An isoleucine near the end of a helix stands out on the surface of our target, the cyclic AMP receptor protein from Fundidesulfovibrio. Around it lies a hydrophobic patch, with a strand and loops completing the site.

Target sequence: MSGFEGISLFADLDPGEIEAVRPLFTRREVPAATRIIAEGETGSEMFVLVAGSVRVVKSMVLPGIAPEALAGKEPSKVLAHLTGDDAPFFGEMGLVSDAPRSATVETQEPCIFLVTDRERLFKLVRARPETGCKLLAALCGRLAHMVRTSNAEVVKLTTALAILLAGRS

Starting binder, an 84-residue miniprotein: GPEVILLIFYGVLPDDAIEYVRKKYKDYKYAVVVEFPEDYYPEGEVDVWIYAAKNKKLAEGVYKRALKYLKGFKDKKVYIVKIN

The two are predicted to dock like this:
Amino acid sequence: MSGFEGISLFADLDPGEIEAVRPLFTRREVPAATRIIAEGETGSEMFVLVAGSVRVVKSMVLPGIAPEALAGKEPSKVLAHLTGDDAPFFGEMGLVSDAPRSATVETQEPCIFLVTDRERLFKLVRARPETGCKLLAALCGRLAHMVRTSNAEVVKLTTALAILLAGRS
Amino acid sequence: GPEVILLIFYGVLPDDAIEYVRKKYKDYKYAVVVEFPEDYYPEGEVDVWIYAAKNKKLAEGVYKRALKYLKGFKDKKVYIVKIN
Repeated sequence: MSGFEGISLFADLDPGEIEAVRPLFTRREVPAATRIIAEGETGSEMFVLVAGSVRVVKSMVLPGIAPEALAGKEPSKVLAHLTGDDAPFFGEMGLVSDAPRSATVETQEPCIFLVTDRERLFKLVRARPETGCKLLAALCGRLAHMVRTSNAEVVKLTTALAILLAGRS
Repeated sequence: GPEVILLIFYGVLPDDAIEYVRKKYKDYKYAVVVEFPEDYYPEGEVDVWIYAAKNKKLAEGVYKRALKYLKGFKDKKVYIVKIN
């Protein structure tokens, strides 16, 4: 059992295509409490979590809101807690843009990742356009989901501020 | 200070957030607490908004606005507690 067939990024790939994409990925073992992606840094690697768990955290420092941290913690939001059971992938923004990392990803226990990068992915896309199309379509689906989640959080925070500010005057 | 302040906590026990506000913001007498549970948090941990208010009337105003503005949000809990 290859483990690649359970990965949503590869869901539409046939066995031959899976064999073509397999060399793009390097297995990486990472101890607990390790920041594999740091918000604000540049990077072009994408990760698939195949064992262990991670937490995705975003800094929530806002101008004019009390920046003091609860119990010594900086203001931040956990956006997701991901486990290898679903073979989730993340860091995909680095595949399609030069923008800084948008969130921090930290291991909660020892993890096994499959890791690729922009250069390796796009070499495959050029060499195998039909396989590349399937991969890029899956990435677009993931990005669309992220936009929906982000929009929901914006509405929630806007509501919090409206409740506060509607009482002022 | 302001009549009402807002503090936002992510993935905490609500009682811990309330105690933090009670200890740090002594001039504030009441708080409106809004909890948003999430399936991926450990047992009992939720996102929490605390509106700390200088008196009960201000807290009641925030409470009413919270119920109105959050009508479309599922699984939230909204309540008032005395903190100082």

Nothing here is measured: all structures and binding effects come from computation. Each trial makes replacements in the incumbent, the best binder so far.

## Trial 1

Binder loop residue Y25 grazes target E68, and Y41, also in a loop, rests on target V78. What do Y25F and Y41F do to binding?

Result: They leave predicted binding about unchanged.

F25 has no steady contact, while F41 still rests on V78. Neither hydroxyl seems essential here. The incumbent stays.

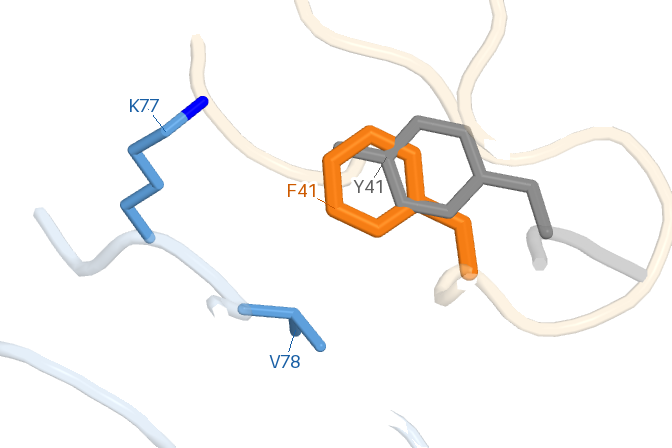
Y41F beside target K77 and V78, with the old side chain gray, the new one orange and target residues blue. Throughout, dashed lines are the polar contacts of just the one model drawn; a bond that most other predictions lack is treated as absent in the text.

## Trial 2

On the binder's first strand, L7 has no steady contact and Y10 lies against target M60, S76 and K77. With L7H and Y10W, is the binder stronger or weaker?

Result: Stronger, by prediction.

H7 only brushes target E68. W10 keeps the tyrosine's partners and adds target P75, so its broader ring is the likelier contributor. Both replacements enter the incumbent.

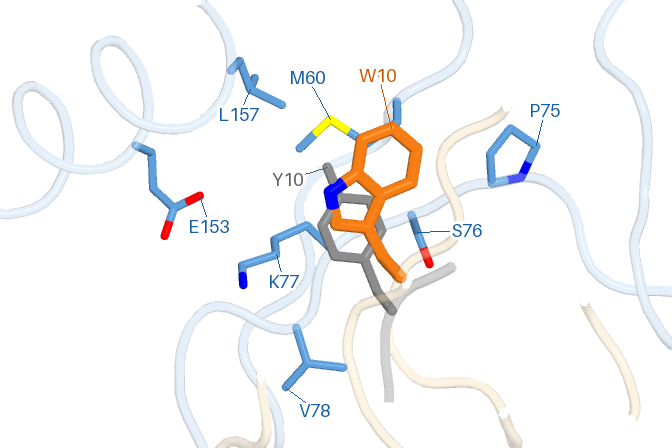
Y10W among target M60, P75, S76 and K77.

## Trial 3

Binder L6 touches target A160 and L164, while Y20 hydrogen-bonds to target E68 and touches target L70. Binder R65 bonds to target I163's backbone and touches A166, and F73 meets target K156. What follows for engagement from L6A, Y20E, R65K and F73L?

Result: Much weaker engagement is predicted.

A6 keeps only L164, K65 keeps only A166, E20 just grazes target G72, and L73 loses contact. Other contacts with target E68 and L70 vanish too. The combined losses probably explain the drop, and the incumbent stays.

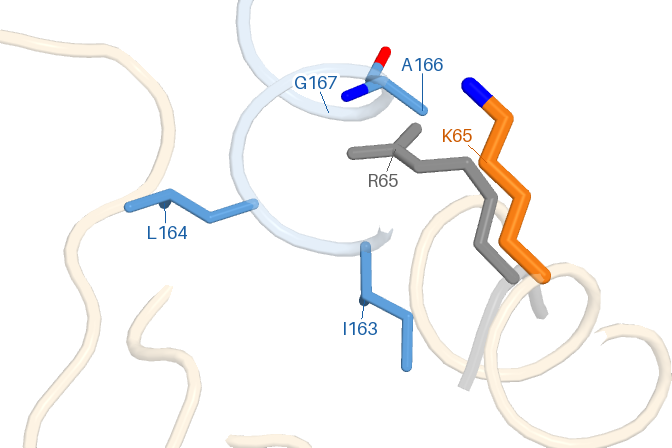
R65K near target I163, L164, A166 and G167.

## Trial 4

Binder I8 grazes target L157 and A160, F9 touches target L70, E38 sits near the like-charged target E153, and W49 covers target K156 and A160. Will the I8V, F9M, E38K, W49Q variant bind worse?

Result: Yes, far worse in the model.

V8 touches L157 and M9 keeps target L70. K38 pairs with E153 but approaches the positive target K77 and K156, while Q49 trades ring packing for a bond to K156's backbone. Repulsion and lost hydrophobic cover are both plausible causes. The incumbent stays.

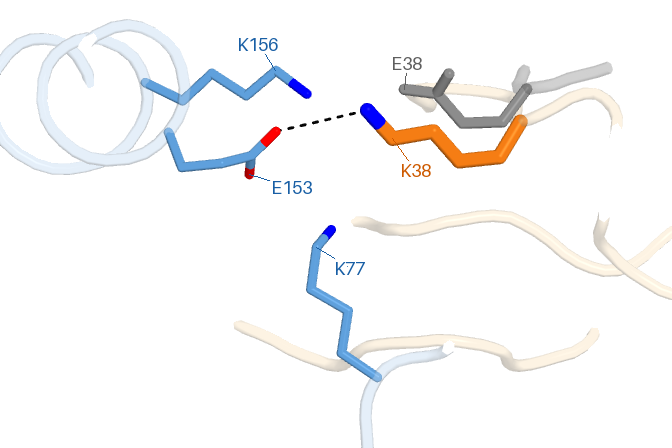
E38K among target K77, E153 and K156.

## Trial 5

Binder F36 rests on target K156. Binder Y51, on the third strand, lies against target I163 and L164 and hydrogen-bonds to A160's backbone. How do F36L and Y51F affect binding?

Result: They impair predicted binding.

Both keep their packing partners, but F51 has no hydroxyl to offer A160, making that bond the main suspect. The incumbent stays.

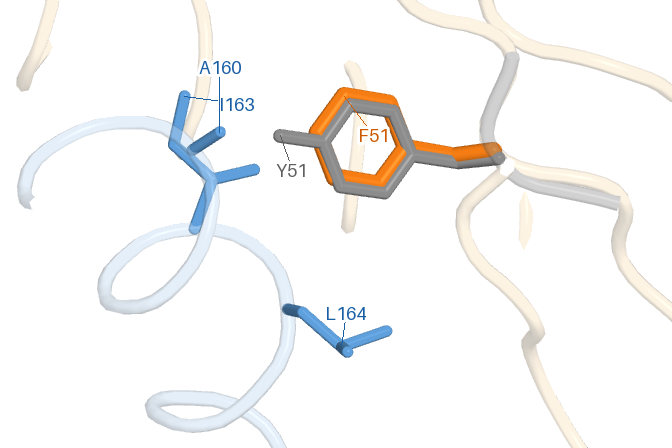
Y51F against target A160, I163 and L164.

## Trial 6

Binder W10 contacts target M60, P75, S76 and K77. The binder's own L70, on its second helix, touches target T159 and I163. Would W10L and L70F make a stronger or weaker binder?

Result: Much weaker, as computed.

The model cannot place this binder reliably, so there are no new contacts to interpret. Losing the broad ring or crowding the helix could be responsible. The incumbent stays.

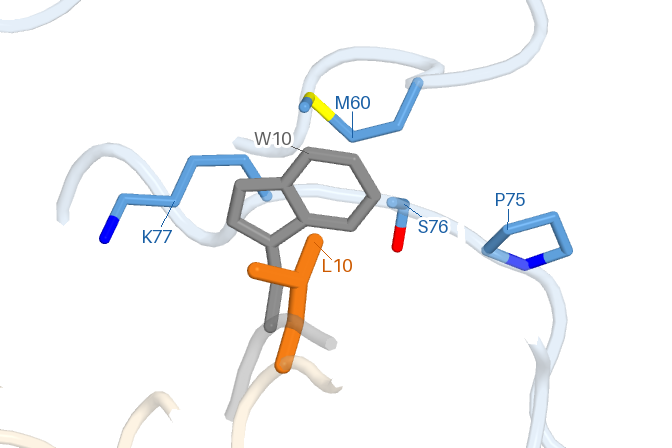
W10L with target M60, P75, S76 and K77.

## Trial 7

Binder V4 touches target L164 and shares a backbone bond with R168. Binder H7 grazes target E68, V12 meets target L70, and E38 lies near target E153. What happens to engagement with V4M, H7N, V12L and E38Q?

Result: It is expected to weaken.

M4 and L12 keep their packing, but the R168 bond goes, N7 loses contact and Q38 merely brushes target K156. Binder W10 also slips off target P75. Small losses may add up. The incumbent stays.

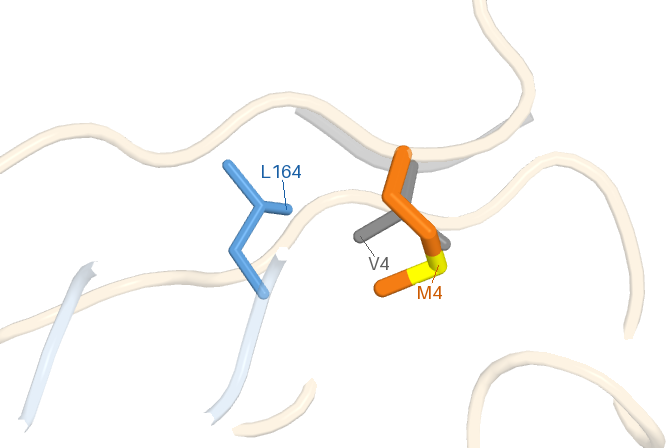
V4M beside target L164.

## Trial 8

Binder Y40 bonds to target V78's backbone and lies against V78, L79 and H81. Its neighbour Y41 also touches V78. Will the Y40F, Y41W variant bind worse?

Result: No, about equally by prediction.

F40 gives up the bond and settles on target A80 and H81, while W41 keeps V78. This loop appears to tolerate different rings. The incumbent stays.

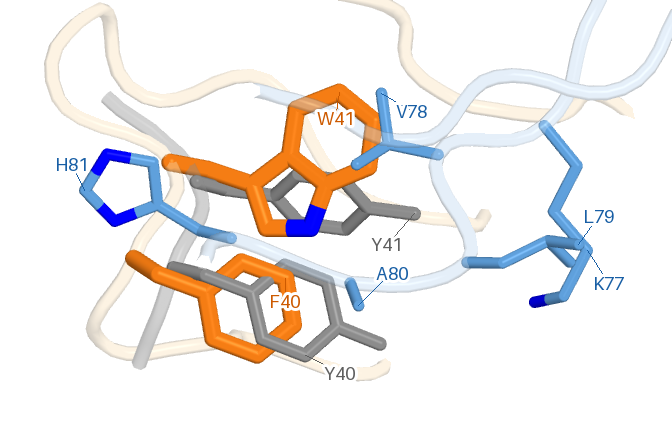
Y40F and Y41W along target K77 to H81.

## Trial 9

Binder Y40 again starts on target V78, L79 and H81, while loop residue D75 has no steady contact. What do Y40H and D75N do to binding?

Result: They enhance predicted binding.

H40 bonds to the backbones of both V78 and L79, packing against them and A80, and binder Y41 gains a bond to target K77. N75 stays out of contact. A compact ring with polar nitrogens plausibly suits this strand edge. Both replacements are carried forward.

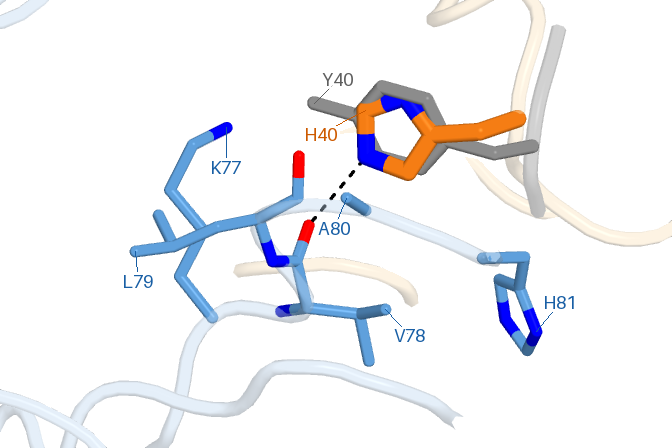
Y40H along target K77 to H81.

## Trial 10

Binder F9 touches target L70, and Y51 bonds to target A160 while covering I163 and L164. Is a binder with F9M and Y51F stronger or weaker?

Result: Weaker, the model says.

The packing partners remain, but the A160 bond disappears, as does binder D47's salt bridge with target K156. A second decline involving Y51F points toward the hydroxyl, without isolating it. The incumbent stays.

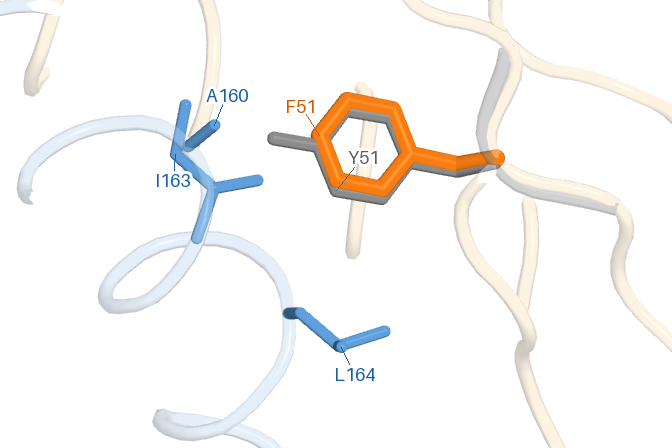
Y51F beside target A160, I163 and L164.

## Trial 11

Binder H7 grazes target E68 and F36 rests on target K156, while D15 and V46 have no steady contact. What do H7I, D15N, F36L and V46A mean for engagement?

Result: Stronger engagement is predicted.

I7 packs against E68, L36 only skims K156, and N15 and A46 remain out of contact. Binder D16 now reaches target L70, and Y20 bonds to target A69's backbone. A closer fit to this target loop may explain the gain. All four are carried forward.

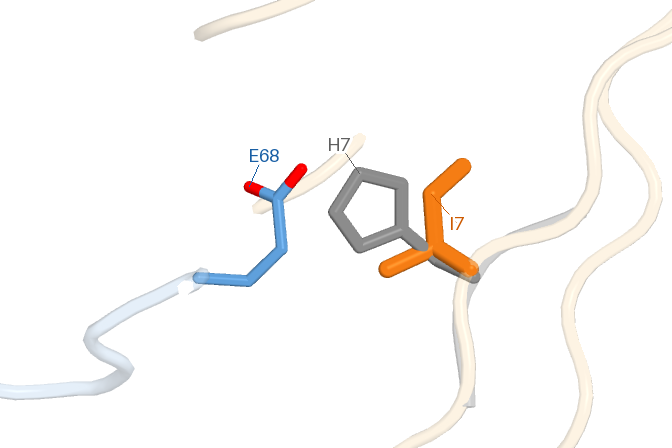
H7I beside target E68.

## Trial 12

Binder L6 sits on target A160 and L164, and L36 skims target K156. Will the L6W, L36V variant bind worse?

Result: Yes, far worse by prediction.

V36 still skims K156 and W6 adds target L161, but binder D16 loses target L70 and Y20 its bond to A69. The bulky ring may shift the binder, gaining contact locally at a cost elsewhere. The incumbent stays.

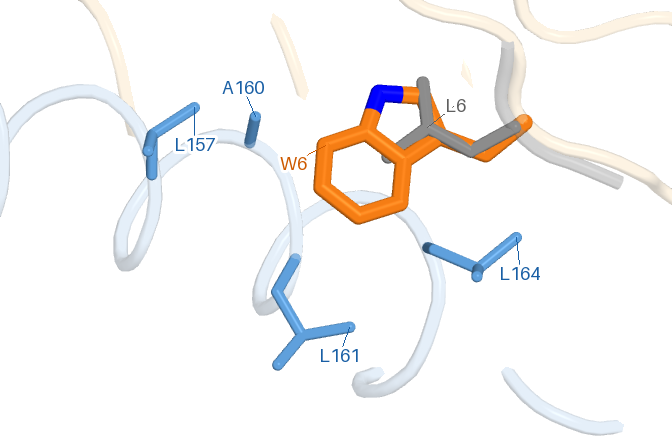
L6W among target L157, A160, L161 and L164.

## Trial 13

Binder V4 touches target L164, L36 skims target K156, A66 meets target I163, and F73 covers target K156 and T159. How do V4F, L36I, A66P and F73Y affect binding?

Result: They impair modelled binding.

F4 adds target G167 and a backbone bond to R168, I36 packs on K156, and P66 keeps I163. However, Y73 loses T159 and binder L70 leaves I163. Proline may distort the binder's second helix. The incumbent stays.

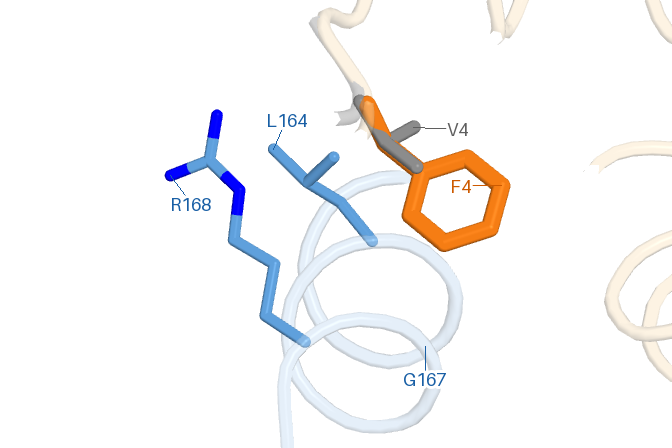
V4F near target L164, G167 and R168.

## Trial 14

Binder I8 grazes target L157, F9 touches target L70, and L36 skims target K156. Binder E38 now forms salt bridges with target K77 and K156. Would I8V, F9Y, L36R and E38D give a stronger or weaker binder?

Result: Much weaker, as computed.

V8 loses contact, Y9 keeps target L70, and R36 brings positive charge beside K156. D38 loses its bridges, perhaps because aspartate is too short. The incumbent stays.

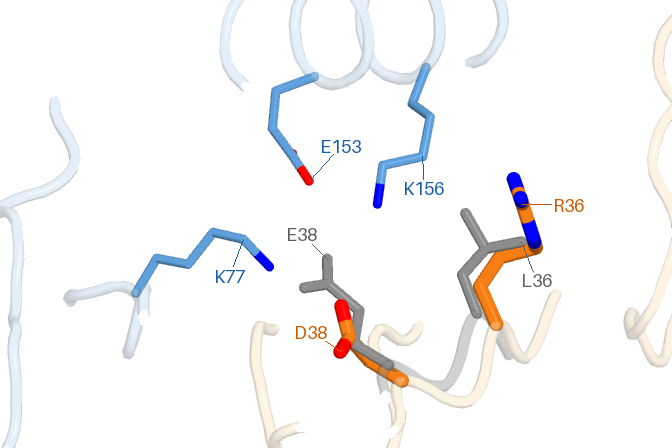
E38D and L36R near target K77, E153 and K156.

## Trial 15

Binder F9 rests on target L70, and Y41 bonds to target K77. What becomes of engagement with F9A and Y41Q?

Result: It is predicted to weaken.

A9 hardly reaches that leucine and Q41 loses contact. Binder I7, D16 and Y20 also lose contacts with the target loop, suggesting that F9 helps seat it. The incumbent stays.

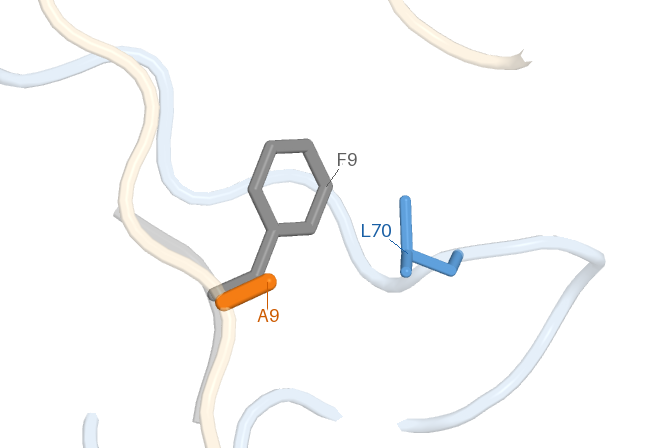
F9A beside target L70.

## What this target wants

The best design comes from trial 11. Relative to the start it carries L7I, Y10W, D15N, F36L, Y40H, V46A and D75N, and its predicted binding is far better, with a confidently modelled interface.

Final binder: GPEVILIIFWGVLPNDAIEYVRKKYKDYKYAVVVELPEDHYPEGEADVWIYAAKNKKLAEGVYKRALKYLKGFKNKKVYIVKIN

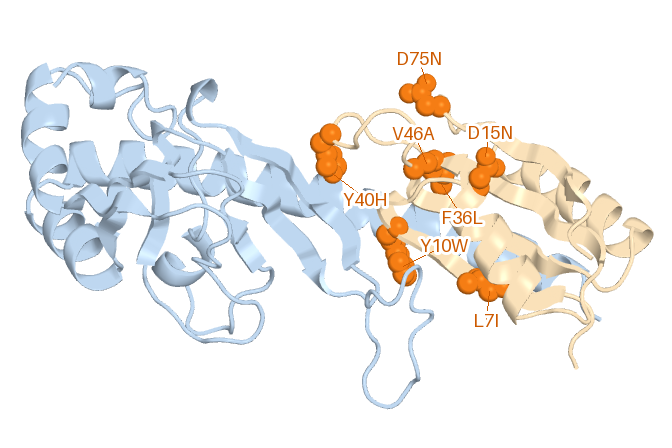
The final complex, with the target pale blue, the binder pale orange and changed side chains as orange spheres.

Because replacements came in groups, individual preferences remain inferences. On the target helix, the predictions favor hydrophobic cover from binder V4, L6, W49, A66, Y69, L70 and F73, with Y51 and R65 bonding to the backbone. At the target's E68 to L70 loop, they favor binder I7, F9, V12 and Y20, with K24 pairing with target E68.

They also favor tryptophan at binder position 10, histidine at 40 for the target's strand edge, and acidic E38 and D47 facing target K77 and K156. They argue against removing Y51's hydroxyl, greatly shrinking or enlarging L6, shortening or reversing the charge of E38, and putting proline in the binder's second helix.